# Reading the interface between a minibinder and a DUF1990 protein

The target was a DUF1990 domain-containing protein from Microbacteriaceae, and the sequence used may represent a single domain of it. Its binding site consisted of an exposed β-strand edge with helices and loops alongside.

Target sequence: MTESARRSNYSADRSVSYGSVGATQAADVLVFPPQGFSSSQSEFRLGSGQERFDAASAALMTWGVPRGSRLEVLKIDQADSEGYAGLLFNEFGAPIAPTSDVLDQLYSSDGTPFLSAGTTIELAGVWAPSKISSSYRVIYVVREDRRMGYALGTLDFEPVIGEEYFGVEWREDDSVWAVVRSVTSIAEGRKYAWSAPLIRARQWWLRRHYVRALLPARSV

The starting design was a minibinder of 90 residues: MKKYDNKLIKVGTEVAFKDDDGLVVKGKIISETTVEIEVFDKDGELIETKKSYNPELARNPTKSMSLKEFKKVVKEQLGYDLDEFEEIKV

A model of the two together, with the target as the first chain:
Amino acid sequence: MTESARRSNYSADRSVSYGSVGATQAADVLVFPPQGFSSSQSEFRLGSGQERFDAASAALMTWGVPRGSRLEVLKIDQADSEGYAGLLFNEFGAPIAPTSDVLDQLYSSDGTPFLSAGTTIELAGVWAPSKISSSYRVIYVVREDRRMGYALGTLDFEPVIGEEYFGVEWREDDSVWAVVRSVTSIAEGRKYAWSAPLIRARQWWLRRHYVRALLPARSV
Amino acid sequence: MKKYDNKLIKVGTEVAFKDDDGLVVKGKIISETTVEIEVFDKDGELIETKKSYNPELARNPTKSMSLKEFKKVVKEQLGYDLDEFEEIKV
């Protein structure tokens, strides 16, 4: 990634368009993001209790965030057995290589499979009024008793590159929260310097929807 | 524009705002680079938090900004228009 974008964009297994893979789990990312990147975190209360956590987690892991955020899912390509294995993290949030074992496939109660590391997704509407799809890869998945989540890394080089983490946390006070943590940079170039305020406003708009996408619609 | 908008706030200082519906936004500058808000509903429950790293904050070596600048950052980076709120005591 750091040497040439052309060398990192294989057609069969495209590389992410940014260099600090896994940065959204670094303990100090909101104070010390990678050079040239901005970071942010938004949290929104979803409710309380185990039932809320389980429902929000299932929605999260079956693409509820993009679908609940006025985005169109164009394509989802599951990772195959030879594909990207994901990341694990040490106690300081630094990435380490995963074991070679394939994680067990999880399913929601209606049988819909949970997303997994290496899955790619193609979304329309991320950069309105864009007619060009935006493509992402699941960089890692978090599966813990009180925290479920995943991160998307950009596969495109414009208008924004980076990584966003989407999670649901069930906290010690029984509250359940959506968490979106972003480490992003606006692509370099004079056209993006002129568009930067609009891109930042769109990022704010998206993140507001992301943290609210898992709220109960009418029932849970 | 409020009369107090030119006052300076320092890193670590907490400011608070309330709208007509009882929503309270508490905000502070956490560091030279990081701004935080917490949003409370009318019943005092925390419903939202937002933090943003902004490299443009690092261009101000005094570790403070005017309240006007703070409101601008919160509006542009965190999505709350604090001019629609009234400042209250922390």

Every complex described here was modeled, and every binding outcome was predicted from those models rather than measured.

In the starting model, the binder's fourth strand ran along the target's strand edge. The backbones of binder Ile47, Thr49, Lys51 and Tyr53 formed hydrogen bonds with those of target Arg45, Glu43, Gln41 and Ser39, respectively. Each new design was made from, and compared with, the best design up to that point, called the parent.

## The paired strands and a nearby loop

The first design combined leucine in place of Glu48 with isoleucine in place of Lys51, and its predicted affinity trailed that of the parent. Binder Glu48 had rested against target Phe44 while forming a salt bridge with target Arg212, and binder Lys51 had paired through its backbone with target Gln41. The variant could not be placed reliably on the target. Leucine cannot form a salt bridge, which may explain the loss, but the effects of the two substitutions could not be separated. Neither was kept.

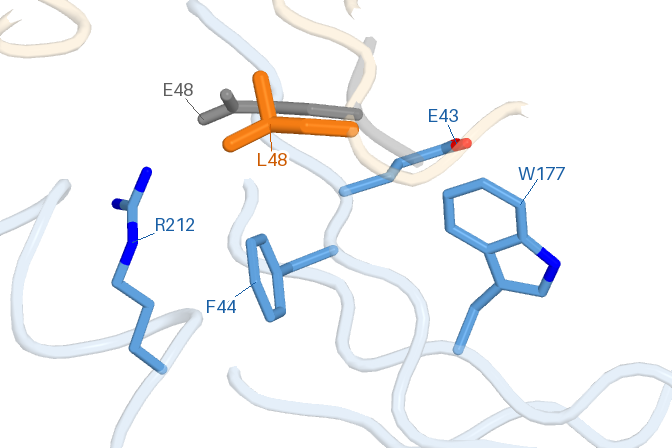
Leucine in place of binder Glu48, with the old side chain in gray, the new one in orange, and target Glu43, Phe44, Trp177 and Arg212 in blue. Each close-up shows one of several predicted models, with close polar atoms joined by dashes; the text goes by what most predictions agree on, which may be fewer bonds.

The design with lysine in place of Thr49 probably bound about as well as the parent, according to the model. Binder Thr49 had held target Glu43 through both backbone pairing and a further hydrogen bond, whereas lysine kept only the pairing. Backbone bonds can survive a change of side chain, which may account for the tolerance. Although lysine and glutamate carry opposite charges, no salt bridge appeared, and threonine stayed.

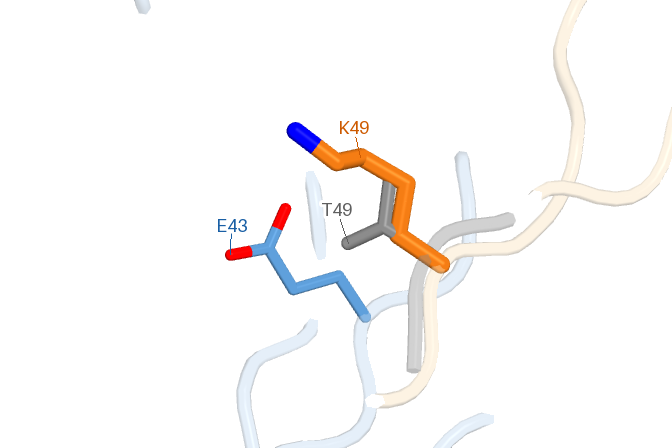
Lysine in place of binder Thr49, beside target Glu43.

With valine in place of Thr33, predicted affinity for the target went down. This binder loop residue had only grazed target Val31, and the variant had no dependable modeled position. Valine resembles threonine in shape but replaces its hydroxyl with a methyl group, so the loop may have needed a polar side chain. The faint contact alone did not explain the result, and the parent was retained.

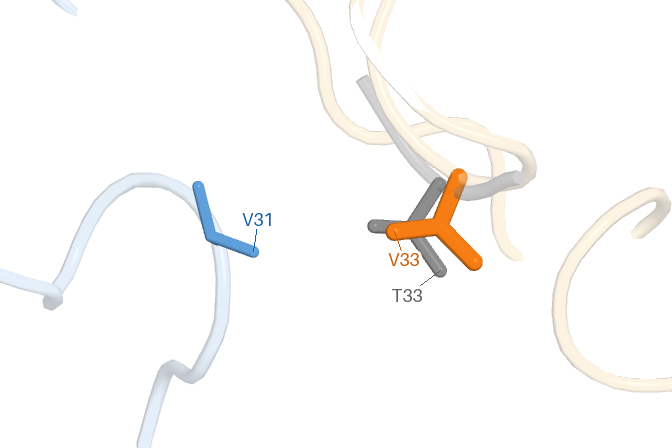
Valine in place of binder Thr33, superimposed on the parent complex near target Val31.

For aspartate in place of Glu48, the model expected binding to fall. Aspartate preserved the negative charge on the binder's fourth strand but shortened the side chain by a methylene group, and no convincing bound arrangement emerged. A reasonable inference was that glutamate's length let it lie against target Phe44 and still reach target Arg212. The substitution was dropped.

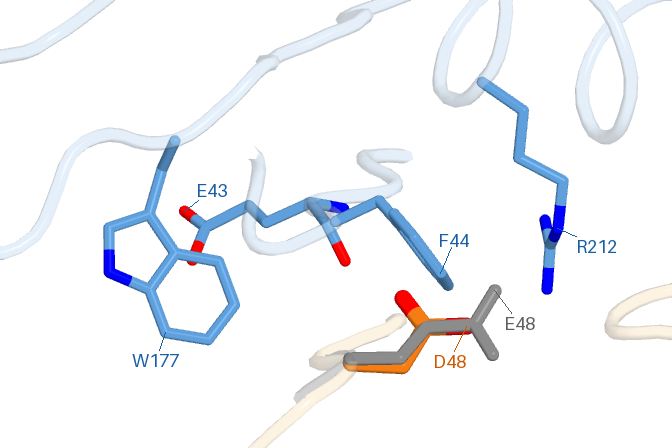
Aspartate in place of binder Glu48, superimposed on the parent complex with target Glu43, Phe44, Trp177 and Arg212.

## The second helix and the entry to the fourth strand

Carrying histidine in place of Glu48 and tryptophan in place of Gln77, the modeled complex appeared less stable than the parent. Histidine removed the negative charge that had paired with target Arg212. Tryptophan added a bulky ring to the binder's second helix, where glutamine had lightly brushed target Trp204. The model left the new contacts uncertain, and either substitution could have been responsible. Both were set aside.

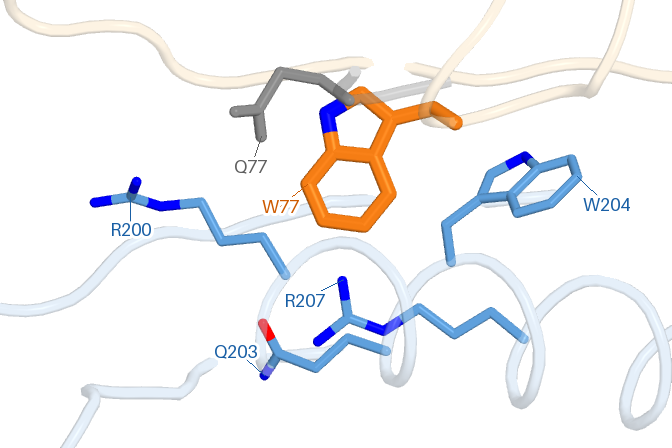
Tryptophan in place of binder Gln77, superimposed on the parent complex near target Arg200, Gln203, Trp204 and Arg207.

The predicted affinity conferred by isoleucine in place of Leu78 far exceeded that of the parent. Locally, little changed: leucine in the binder's second helix had made marginal contact with target Trp204, and isoleucine made equally marginal contact with target Arg208. The new interactions lay on the fourth strand, where binder Lys50 gained a hydrogen bond to target Ser42 and binder Ser52 settled against target Ser40. Lys50 also came close to target Arg207, another positive residue.

Isoleucine branches nearer the backbone than leucine does, so it may have altered the packing of the helix and thereby the seating of the strand. This design became the parent.

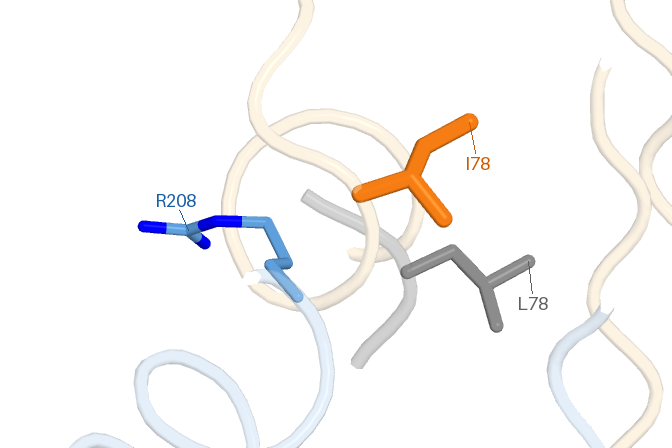
Isoleucine in place of binder Leu78, near target Arg208, with the earlier binder superimposed on the variant complex.

The design with glycine in place of Leu46 was predicted to bind far worse. Binder Leu46, in the loop leading into the fourth strand, had nestled against target Trp177, and without it the model found no reliable placement. Glycine offers no side chain to cover an aromatic ring and also makes a loop more flexible. Either effect could have contributed, and leucine was retained.

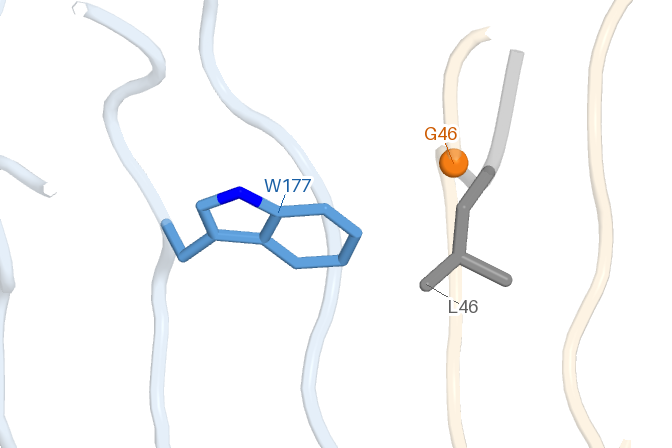
Glycine in place of binder Leu46, beside target Trp177.

With tyrosine in place of Glu76, computed affinity went down sharply. From the second helix, binder Glu76 had leaned against target Trp204 while its backbone formed a hydrogen bond with target Arg208. An aromatic residue might seem a natural partner for tryptophan, but the variant's position on the target was unresolved. The ring may have been too bulky for the space, or the lost negative charge may have mattered beside an arginine-rich target helix. Glutamate stayed.

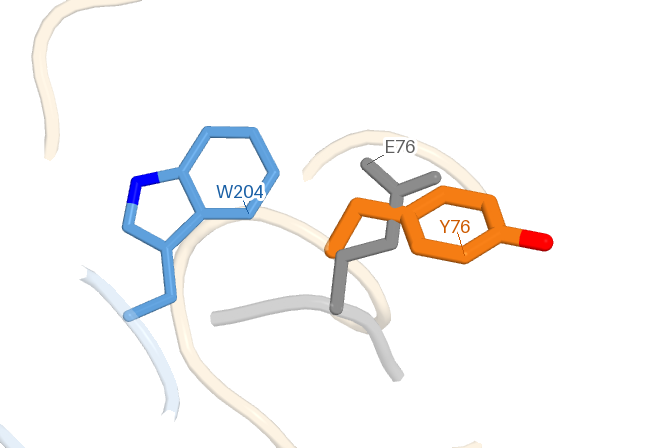
Tyrosine in place of binder Glu76, superimposed on the parent complex beside target Trp204.

For aspartate in place of Glu48, now in the parent containing Ile78, the model expected binding to fall steeply. Glutamate had still been touching target Phe44 and pairing with target Arg212, and the shorter residue again yielded no trustworthy complex. The contacts gained farther along the strand had apparently not made glutamate's reach dispensable, so the parent stood.

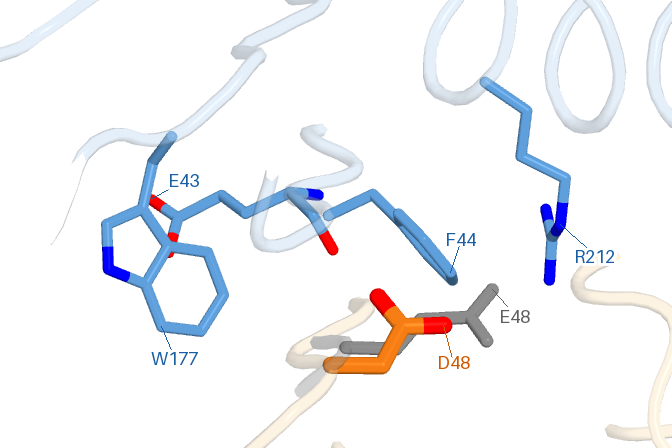
Aspartate in place of binder Glu48, overlaid on the parent complex among target Glu43, Phe44, Trp177 and Arg212.

## Facing the target's arginine-rich helix

Carrying asparagine in place of Lys50, the modeled complex appeared more stable than the parent. On the binder's fourth strand, lysine had touched and hydrogen-bonded to target Ser42, but it had also held a positive charge near target Arg207. The shorter, neutral asparagine preserved the hydrogen bond and lay against target Trp204. Relief of charge repulsion without loss of the polar contact was a plausible reason for the gain. Asn50 was carried forward with Ile78.

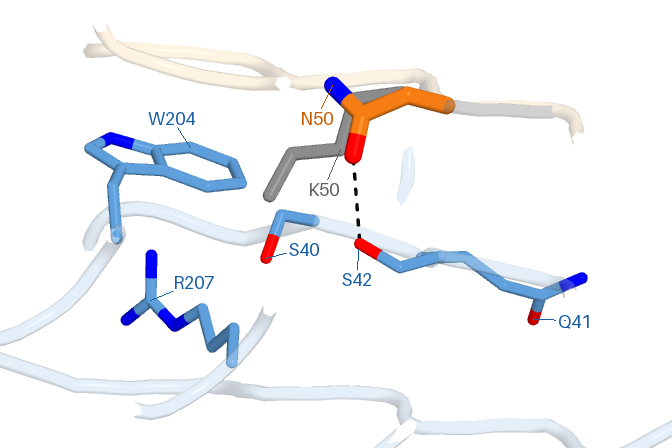
Asparagine in place of binder Lys50, with target Ser40, Gln41, Ser42, Trp204 and Arg207.

The predicted affinity conferred by tryptophan in place of Glu56 roughly equaled that of the parent. Glu56, in the binder's first helix, had formed a salt bridge with target Arg200, while tryptophan found no lasting partner. That bridge therefore seemed to contribute little, as often happens when water competes for charged groups. The substitution was not adopted.

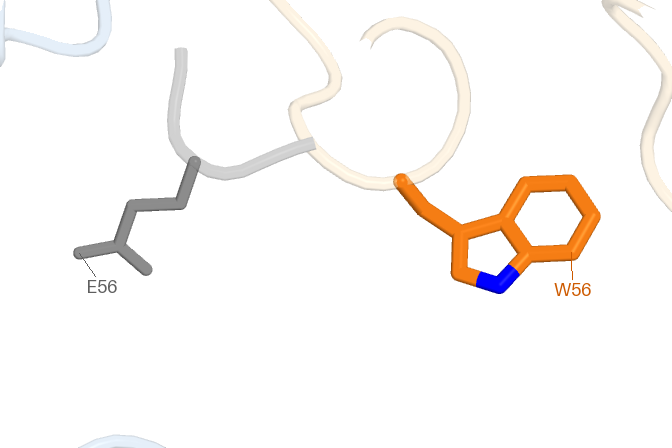
Tryptophan in place of binder Glu56, with the two binders superimposed and no target residue near enough to be drawn.

The design with phenylalanine in place of Gln77 probably bound about equally well, by the model's estimate. Both side chains reached from the binder's second helix to rest on target Trp204. The aromatic ring apparently replaced an existing contact without adding much to it, and glutamine remained.

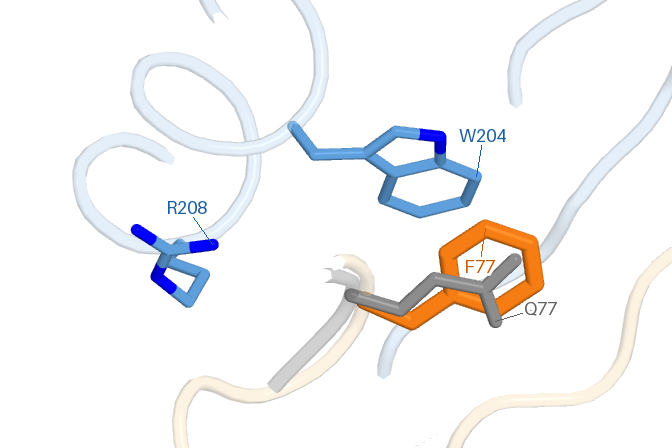
Phenylalanine in place of binder Gln77, beside target Trp204 and Arg208.

With lysine in place of Glu48, predicted affinity went down. Lysine's long hydrocarbon stem still lay against target Phe44, but the salt bridge to target Arg212 was gone and the new positive charge sat near target Arg208. This complemented the aspartate designs: one residue offered charge without length, the other length with the opposite charge. The position seemed to need both reach and a negative tip, and glutamate was kept.

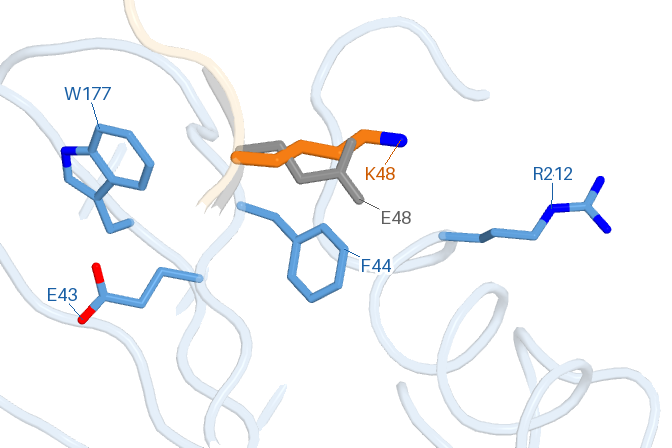
Lysine in place of binder Glu48, with target Glu43, Phe44, Trp177 and Arg212.

## Along the strand and its margins

For lysine in place of Glu45 together with phenylalanine in place of Asn50, the model expected binding to hold. Binder loop residue Glu45 had only skimmed target Arg45 in this parent, and lysine lay against that arginine despite their shared charge. Phenylalanine gave up asparagine's hydrogen bond to target Ser42 and its contact with target Trp204, covering target Ser40 and Ser42 instead. Added packing may have offset poorer polar interactions, or both substitutions may have been nearly neutral. Neither was carried forward.

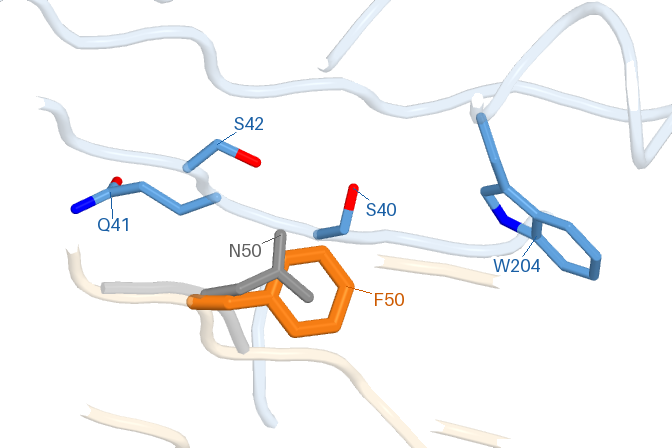
Phenylalanine in place of binder Asn50, with target Ser40, Gln41, Ser42 and Trp204.

Carrying aspartate in place of Pro55 and valine in place of Leu67, the modeled complex appeared more stable than the parent. Pro55, in the binder's first helix, had touched target Phe37 and Ser38, whereas aspartate made no persistent target contact. Neither leucine nor valine at position 67, in the second helix, engaged the target consistently.

Elsewhere, binder Thr33 gained a hydrogen bond to the backbone of target Val31, and binder Thr34 recovered one to the backbone of target Leu30 that the starting design had also made. A small adjustment of the binder's fold or orientation could have produced this, though neither substitution could be credited alone. Both entered the parent.

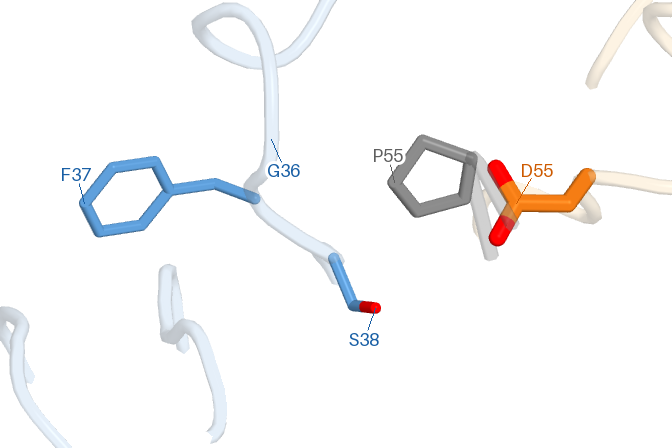
Aspartate in place of binder Pro55, near target Gly36, Phe37 and Ser38.

The predicted affinity conferred by serine in place of Thr49 and leucine in place of Ile78 approximately matched that of the parent. Serine, which shares threonine's hydroxyl, preserved both the backbone pairing and the additional hydrogen bond with target Glu43. Isoleucine had lightly touched target Trp204 and Arg208, and leucine brushed only the latter. Restoring leucine might have been expected to undo the large earlier gain, and these contacts did not explain why it did not. The value of Ile78 may have depended on the surrounding sequence, or serine may have compensated. The parent was unchanged.

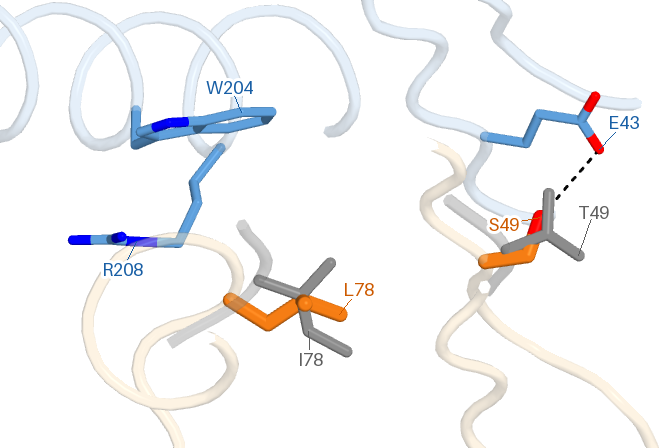
Serine in place of binder Thr49 and leucine in place of binder Ile78, with target Glu43, Trp204 and Arg208.

## The whole interface

The best design overall carried asparagine in place of Lys50, aspartate in place of Pro55, valine in place of Leu67 and isoleucine in place of Leu78. It was predicted to bind far better than the starting design, and its interface was modeled with confidence.

Final sequence: MKKYDNKLIKVGTEVAFKDDDGLVVKGKIISETTVEIEVFDKDGELIETNKSYNDELARNPTKSMSVKEFKKVVKEQIGYDLDEFEEIKV

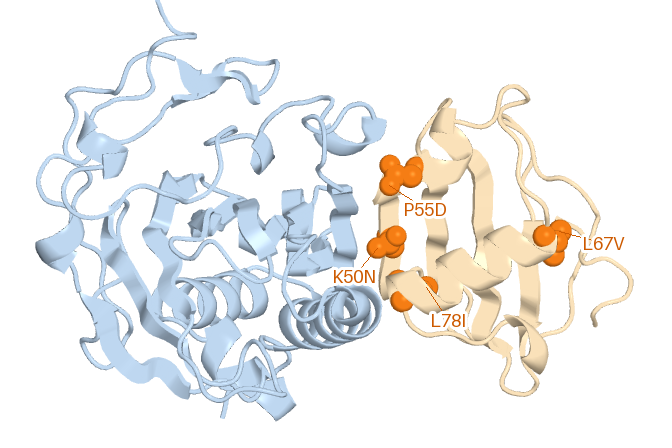
The whole final complex, with the target in pale blue, the binder in pale orange and the side chains that differ from the start as orange spheres.

The predictions favored a binder whose strand paired with the target's edge through positions 47, 49, 51 and 53, with side chains securing the surrounding surface. The clearest preferences were glutamate at binder position 48, spanning target Phe44 and Arg212, hydrophobic leucine at 46 against target Trp177, and glutamate over tyrosine at 76 beside target Trp204. At binder position 50 they favored a neutral residue such as asparagine, which bonded to target Ser42 without repelling target Arg207. Binder Thr33 and Thr34 supplied hydrogen bonds to the target's backbone, while Ile78 and the Asp55 and Val67 pair seemed to help indirectly, with benefits that might not transfer to another sequence.

The changes to avoid, by these predictions, were shortening binder Glu48 or reversing its charge, stripping the side chain from Leu46, and putting tyrosine at 76 or valine at 33. Aromatic residues introduced singly at binder positions 56 and 77 brought no expected benefit, so the models favored suitable reach and charge over added bulk.